A minibinder against a Rhodobacterales pyrophosphokinase

The starting design is a 67-residue minibinder that lays a helix and four strands against its target, 2-amino-4-hydroxy-6-hydroxymethyldihydropteridine pyrophosphokinase from Rhodobacterales. All structures and binding effects described here are computed, not measured.

Target sequence: MFFDKSHLVALGGNMPSAKGESVETLRAALDRIASSGCELLAVSRFYRTPCFPPGAGPDYVNAAARIACDAAPEAVLNLLHRVEAEFGRERVKRWGQRTLDLDLIGAGDAVLPDAATYQAWHDLAPDAQQSEAPDRLILPHPRMHERAFVLVPLADVAPEWRHPVLGRTVVEMRDALPDDALSEVVAL

Starting design: RMEVLNEALKEVFEALKEHGEEAEVESESAAGFYLYATIRLKSGERYDLMFKLDREGEVYSMRARKL

Structure prediction before any mutation:
């Protein structure tokens, strides 16, 4: 579906911004994306997820969005990076504390850099992945299928999106995760 | 790239120590603008750490997932 090809975006953060606490910050980020020529097709519920180390800081708020952009995935990624910078992309001295993280998860059936390169990387042993990984945009996100804090919100906005390499839908990938991982992602 | 990961891991280990934890690195990897490490705490708990790089190659974000 090329004209309706949507981009899937994951949002997160656990530090306030000039716009407010994390929920308000994520909403402001979505508004900023919408003002850049993208259309918000769907926005997930907001979820609380644990910080790391446990007890070290505020829990995260996570969400996902499905957006329509008349732009290549690399240009969408550049927009996301620009929005992150506007919300204070400063280095945080305490790891696990971020005002705003935006990640491009997928774009229709796109496989970047290309299907052969993606599959070759995906098939490598873990230690070989370290030495062979390309240093450019990899899409779909290389480890989204392992992340409850991505998949749970993503199921709100794109439950039937099918991973073009793994062949599984968002719901199928979510349901394959352990119950204790899923229980950590709590709707607000 | 890997030296950036090692620096970020040192910072993570310092933060863990402040909370009474020690950890070892079990594996490292990279994919695109992401660096990954699996760590094991003395308790036996394992975490998958995902570090995000900016265009200058500097780590600016980390997210952990319990394994």
């Amino acid at each position: 579906m090329f004209f309706d090809k949507s981009h899937l975006v994951a949002l997160g953060g656990n530090m306030p911004s000039a716009k407010g606490e994390s929920v308000e910050t994520l909403r402001a980020a979505l508004d900023r994306i919408a003002s850049s020529g993208c259309e918000l097709l769907a926005v997930s519920r907001f979820y609380r997820t644990p910080c790391f180390p446990p007890g070290a800081g505020p829990d995260y708020v996570n969400a996902a969005a499905r957006i329509a952009c008349d732009a290549a995935p690399e240009a969408v990624l550049n927009l996301l990076h620009r929005v992150e910078a506007e919300f204070g992309r400063e280095r945080v001295k305490r790891w696990g504390q971020r005002t705003l993280d935006l990640d491009l998860i997928g774009a229709g059936d796109a496989v970047l850099p290309d299907a052969a390169t993606y599959q070759a990387w995906h098939d490598l042993a873990p230690d070989a992945q370290q030495s062979e990984a390309p240093d450019r945009l990899i899409l779909p996100h290389p480890r989204m299928h392992e992340r409850a804090f991505v998949l749970v919100p993503l199921a709100d906005v794109a439950p039937e999106w099918r991973h073009p390499v793994l062949g599984r839908t968002v719901v199928e990938m979510r349901d394959a995760l352990p119950d204790d991982a899923l229980s950590e992602v709590v709707a607000l | 790239r890997m030296e950036v990961l090692n620096e970020a891991l040192k910072e993570v280990f310092e933060a863990l120590k402040e909370h009474g934890e020690e950890a070892e690195v079990e594996s490292e990897s990279a994919a695109g603008f992401y660096l990954y490490a699996t760590i094991r705490l003395k308790s036996g708990e394992r975490y998958d750490l995902m570090f995000k790089l900016d265009r200058e190659g500097e780590v600016y974000s980390m997210r952990a997932r319990k394994l």

The binder's helix rests on target loop residues Phe52, Pro53, Ala56 and Trp95. Its strands cross a charged surface, with the target's Glu84, Asp101 and Asp103 in one area and its Arg143 and Arg147 in another. Each mutant is made from, and compared with, the best design so far, called the incumbent. Mutated residues always belong to the binder, and the partners they touch belong to the target.

Mutant 1. The mutations are alanine 15 to isoleucine in the helix and phenylalanine 33 to arginine in a loop. Ala15 has no steady partner, while Phe33 lies against Leu77, Arg136 and Leu137. Predicted affinity rises, and this becomes the incumbent. Ile15 reaches Pro53, Arg94 and Trp95. Arg33 stays against Leu77, hydrogen-bonds to His81 and forms a salt bridge with Asp103. The added packing, the charge pairing or both could be responsible.

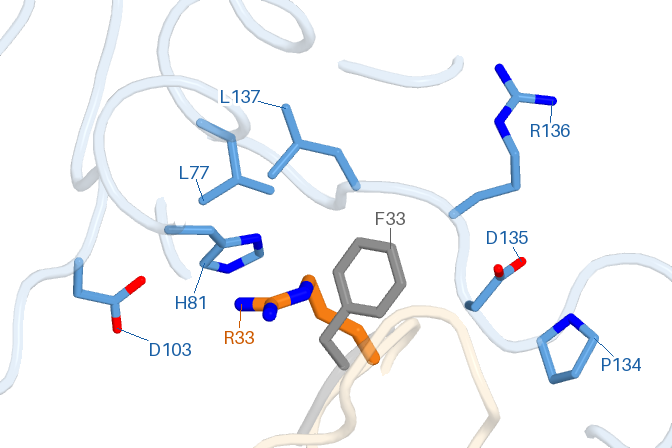
Phenylalanine 33 (old side chain, gray) to arginine (new, orange), with target residues including Leu77, His81 and Asp103 in blue. In every panel, a dashed line is a polar contact in that particular model; the text follows the consensus of the predictions, so the two can differ.

Mutant 2. Two loop residues change, arginine 1 to histidine and arginine 33 to lysine. Arg1 hydrogen-bonds to the Gln129 backbone, and Arg33 engages Leu77, His81, Asp103 and Asp135. The predicted effect is strongly negative. His1 only grazes Glu132, and Lys33 keeps just the His81 bond. Positive charge alone may not suffice at position 33, since the shorter lysine misses Asp103, though the change at position 1 may also count.

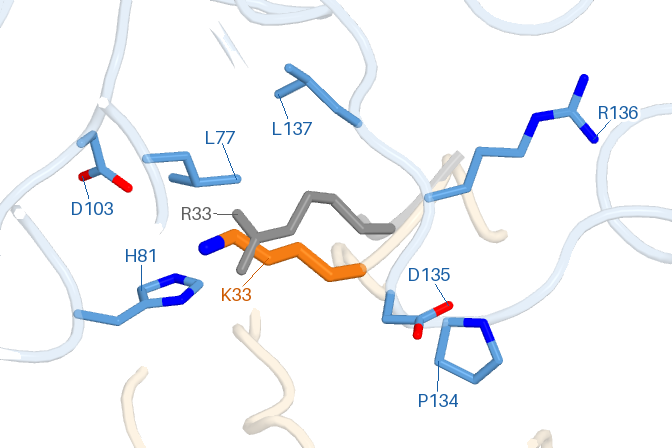
Arginine 33 to lysine, beside target Leu77, His81 and Asp103.

Mutant 3. Alanine 31 to tyrosine in the first strand is paired with arginine 55 to lysine in a loop. Ala31 sits on Pro142, and Arg55 hydrogen-bonds to Asn78. Predicted affinity falls sharply. Tyr31 lies against Trp121 instead, Lys55 hardly reaches Asn78, and binder Arg33 loses its bridge to Asp103. The bulky ring may shift the neighboring binder loop.

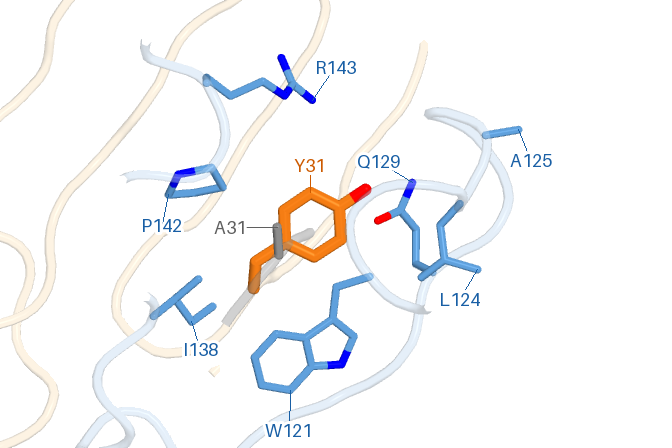
Alanine 31 to tyrosine, near target Trp121, Gln129 and Pro142.

Mutant 4. Methionine 50 to glutamate in the third strand accompanies tyrosine 60 to histidine in the fourth. Met50 touches His141, and the binder's Tyr60 bonds to Arg98 through its own backbone. The pair is computed to be favorable and is carried forward. Glu50 hydrogen-bonds to His141 and forms a salt bridge with Arg147, while His60 keeps the backbone bond and adds a hydrogen bond to Glu84. These polar matches appear to outweigh placing Glu50 near the like-charged Asp103.

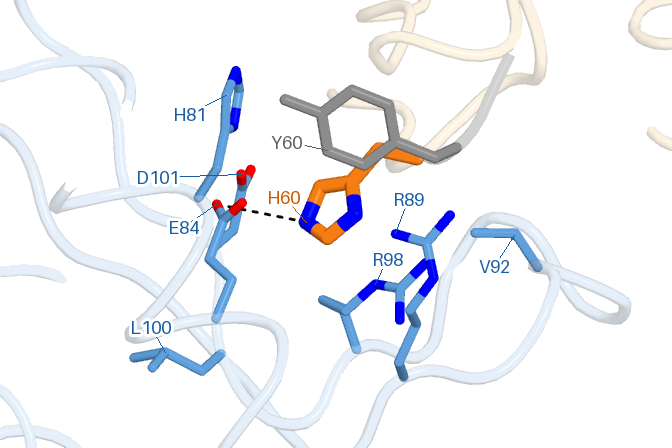
Tyrosine 60 to histidine, with target Glu84, Arg98 and Leu100.

Mutant 5. The mutations are arginine 33 to alanine and, in the fourth strand, methionine 62 to arginine. Arg33 pairs with Asp103, and Met62 rests on Trp95. The result is computed to be highly unfavorable. Ala33 merely brushes Arg136, whereas Arg62 retains the Trp95 contact and bonds to the Arg94 backbone. The lost salt bridge is a plausible cause, although the two mutations are not tested apart.

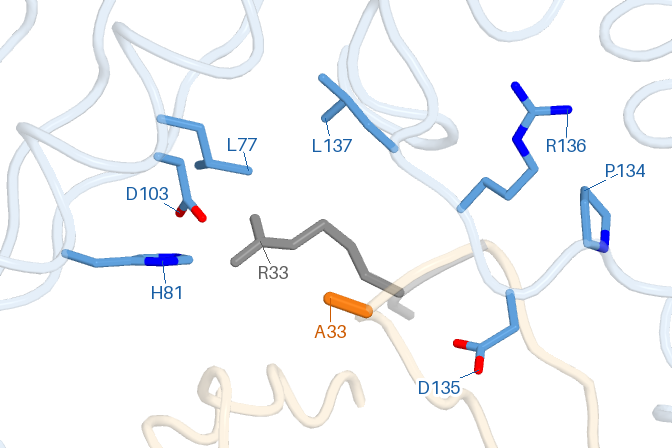
Arginine 33 to alanine, near target Asp103, Asp135 and Arg136.

Mutant 6. Isoleucine 15 to leucine comes with aspartate 48 to glutamate in the third strand. Ile15 touches Pro53 and Trp95, and Asp48 forms salt bridges with Arg143 and Arg147. Predicted affinity is about unchanged, so the incumbent stays. Leu15 keeps only Pro53, and Glu48 preserves both bridges. Each swap conserves the side chain's character, which probably explains the tolerance.

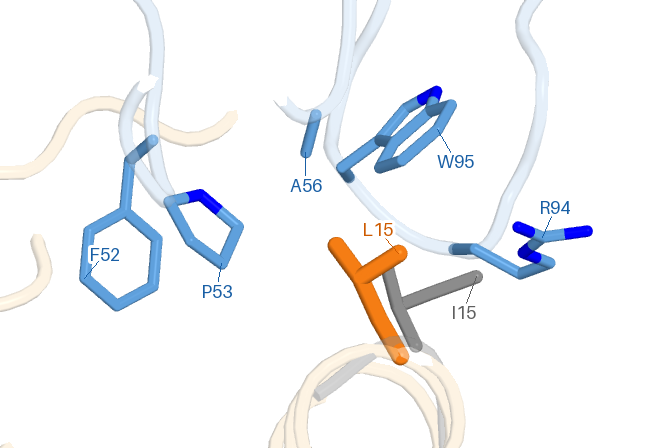
Isoleucine 15 to leucine, beside target Pro53, Arg94 and Trp95.

Mutant 7. This combines leucine 49 to aspartate, in the third strand, with histidine 60 to asparagine. Leu49 lies on Phe52, and His60 engages Glu84 and Arg98. The predicted effect is roughly neutral, and neither mutation is kept. Asp49 leaves Phe52 and skims Trp95, while Asn60 hydrogen-bonds to both Glu84 and Arg98. The contacts do not clearly explain why losing hydrophobic packing costs so little.

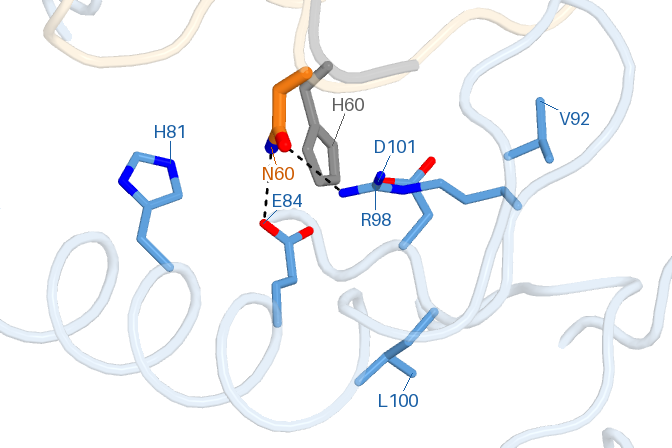
Histidine 60 to asparagine, with target Glu84 and Arg98.

Mutant 8. Tyrosine 36 to alanine in the second strand is paired with arginine 55 to leucine. Tyr36 lies against Arg143, and Arg55 now touches His81 and Asp135. Predicted affinity falls steeply. Ala36 scarcely reaches Arg143, and Leu55 retains only His81. Removing the ring likely costs a useful surface for the target's arginine, though shortening residue 55 may contribute.

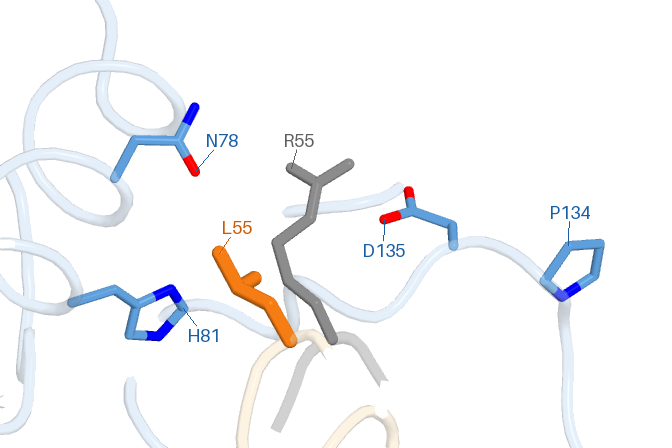
Arginine 55 to leucine, near target Asn78, His81 and Asp135.

Mutant 9. The mutations are arginine 1 to serine and aspartate 48 to glutamate. Arg1 now touches Pro126, and Asp48 pairs with Arg143 and Arg147. The predicted effect is positive, making this the incumbent. Ser1 has no steady partner, Glu48 keeps the same bridges, and binder Arg33 regains Leu77. These contacts offer no clear reason for the gain, and Glu48 also appears in the neutral mutant 6.

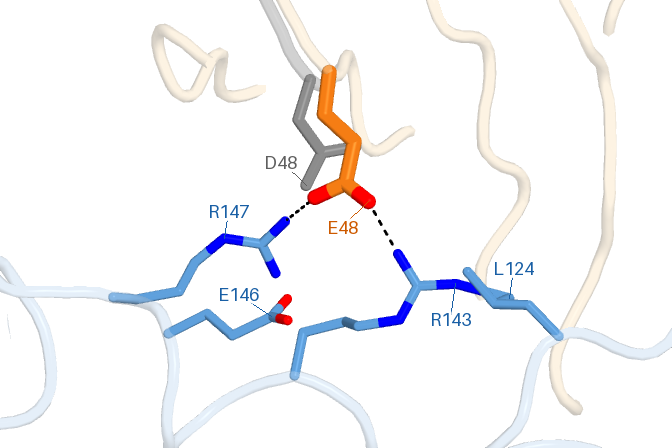
Aspartate 48 to glutamate, with target Arg143, Glu146 and Arg147.

Mutant 10. Leucine 16 to valine in the helix accompanies glutamate 50 to valine. Leu16 covers Phe52 and Pro53, while Glu50 bonds to His141 and Arg147. The pair is computed to be unfavorable. Val16 reaches only Phe52, and Val50 touches Arg147 without either polar bond. Reduced packing and lost charge pairing are both credible causes.

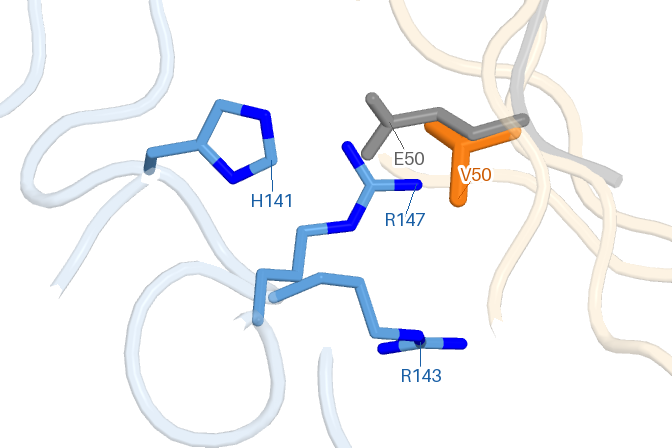
Glutamate 50 to valine, beside target His141, Arg143 and Arg147.

Mutant 11. This combines isoleucine 15 to valine with glutamate 48 to phenylalanine. Ile15 rests on Pro53 and Arg94, and Glu48 bridges Arg143 and Arg147. The predicted effect is large and negative. Val15 makes only glancing contact, and Phe48 lies on Arg143 with no charge to offer. The ring probably cannot replace the salt bridges, and the looser helix contact may add to the cost.

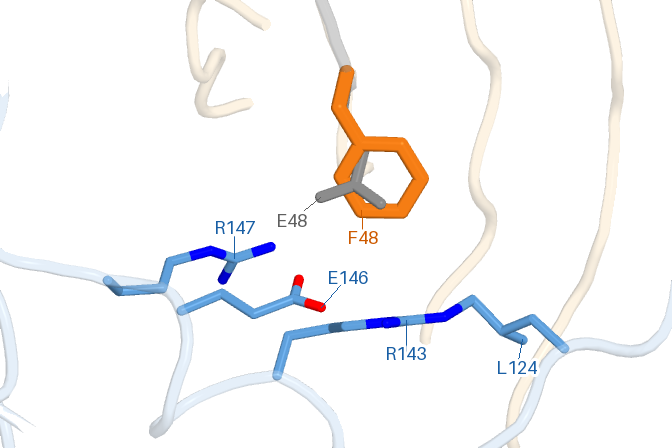
Glutamate 48 to phenylalanine, near target Arg143 and Arg147.

Mutant 12. Leucine 53 to phenylalanine in the third strand comes with arginine 55 to asparagine. Leu53 has no steady partner, and Arg55 leans on His81. Predicted affinity falls. Phe53 also finds no partner, while Asn55 keeps His81 and adds a hydrogen bond to it. The local contacts do not explain the decline, though elsewhere binder His19 loses Ala56 and binder Arg63 loses its bond to Asn62.

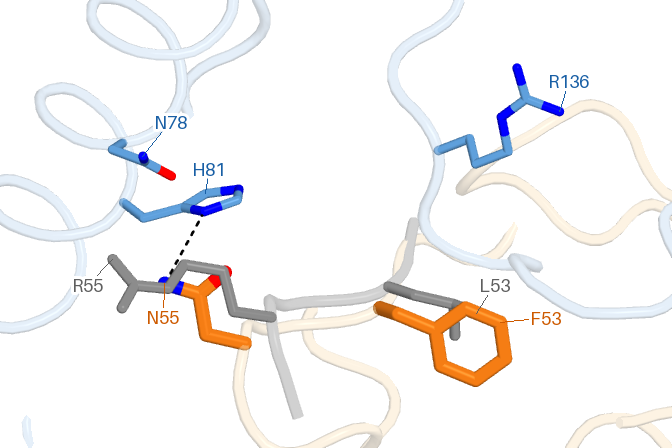
Arginine 55 to asparagine and leucine 53 to phenylalanine, with target Asn78, His81 and Arg136.

Mutant 13. The mutations are arginine 33 to isoleucine and, in the fourth strand, arginine 63 to glutamine. Arg33 engages Leu77 and Asp103. Arg63 hydrogen-bonds to Thr49 and Asn62 and lies against the target's Tyr60 and Phe149. The combination is computed to be strongly unfavorable. Ile33 settles against Asp135 and Arg136, and Gln63 bonds instead to Asp101, Asp103 and Arg147. Binder Tyr34 also loses Asp103. The new contacts apparently cannot make up for those the arginines supply.

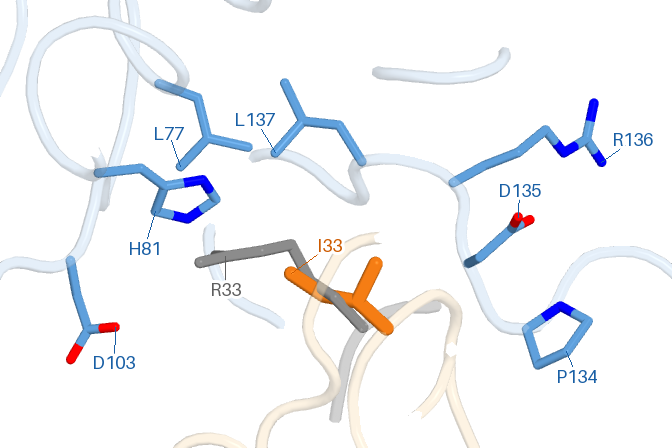
Arginine 33 to isoleucine, beside target Asp103, Asp135 and Arg136.

Mutant 14. Glutamate 11 to aspartate in the helix is paired with tyrosine 36 to phenylalanine. Glu11 grazes Lys93 and Trp95, and Tyr36 rests on Arg143. Predicted affinity holds about level, and the incumbent stands. Asp11 remains peripheral, and Phe36 keeps the Arg143 contact, suggesting that the ring can do this job without its hydroxyl.

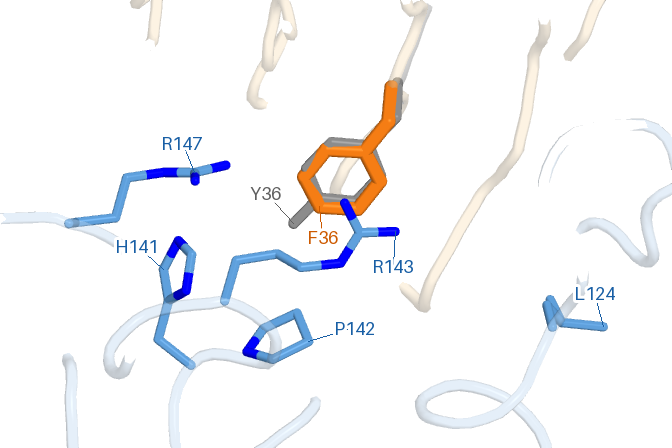
Tyrosine 36 to phenylalanine, near target Pro142 and Arg143.

Mutant 15. Two third-strand neighbors change, tyrosine 47 to arginine and glutamate 48 to valine. Tyr47 touches Phe52, and Glu48 pairs with Arg143 and Arg147. The predicted effect is negative. Arg47 still lies on Phe52, but Val48 hardly meets Arg143. As in mutant 11, losing the acid's salt bridges is a likely cause, though the accompanying mutation may share the blame.

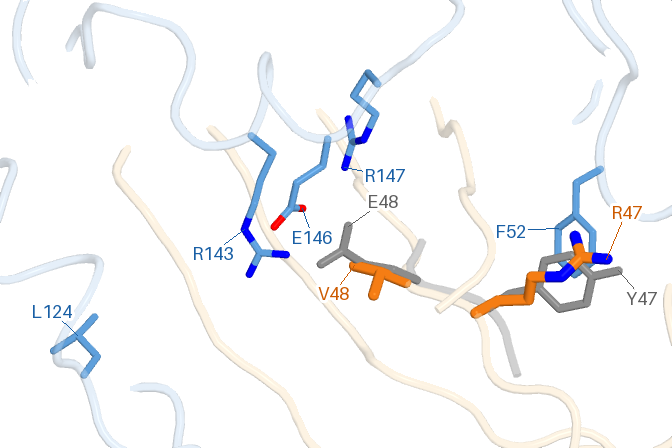
Glutamate 48 to valine and tyrosine 47 to arginine, with target Phe52, Arg143 and Arg147.

The best design overall is mutant 9, whose predicted binding is far better than the starting design's. It carries Ile15 and Arg33 from mutant 1, Glu50 and His60 from mutant 4, and its own Ser1 and Glu48, and its interface is modelled with confidence.

Final design: SMEVLNEALKEVFEILKEHGEEAEVESESAAGRYLYATIRLKSGERYELEFKLDREGEVHSMRARKL

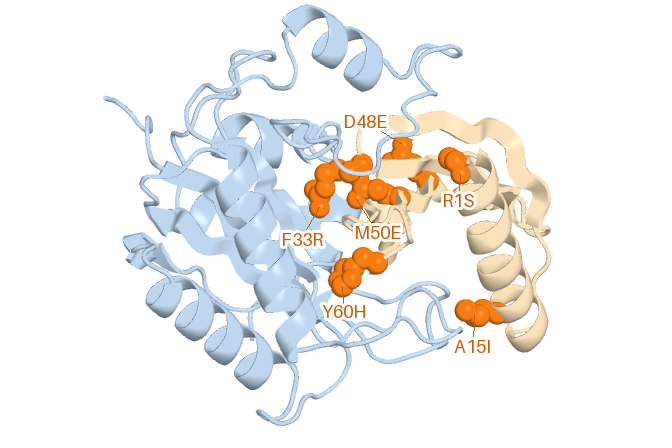
The final complex, with the target pale blue, the binder pale orange and side chains that differ from the start as orange spheres.

The predictions favor a binder that matches each charged area of this target, although the mutations come in pairs, so single-position preferences are inferences. Facing the target's Glu84, Asp101 and Asp103, the favored design has arginine at 33, the unvaried Lys52, and a hydrogen-bonding side chain such as histidine at 60. Facing the target's Arg143 and Arg147, it has acids at 48 and 50 and an aromatic ring at 36. Around the target's Phe52, Pro53 and Trp95, it packs sizable hydrophobic side chains at 15, 16 and 62, while position 49 appears more forgiving. The predictions disfavor pairs of mutations that replace Arg33, even with lysine, remove the acid at 48 or 50, shrink 15 or 16 to valine, strip the ring from 36, put a bulky ring at 31, or give up Arg55 or Arg63.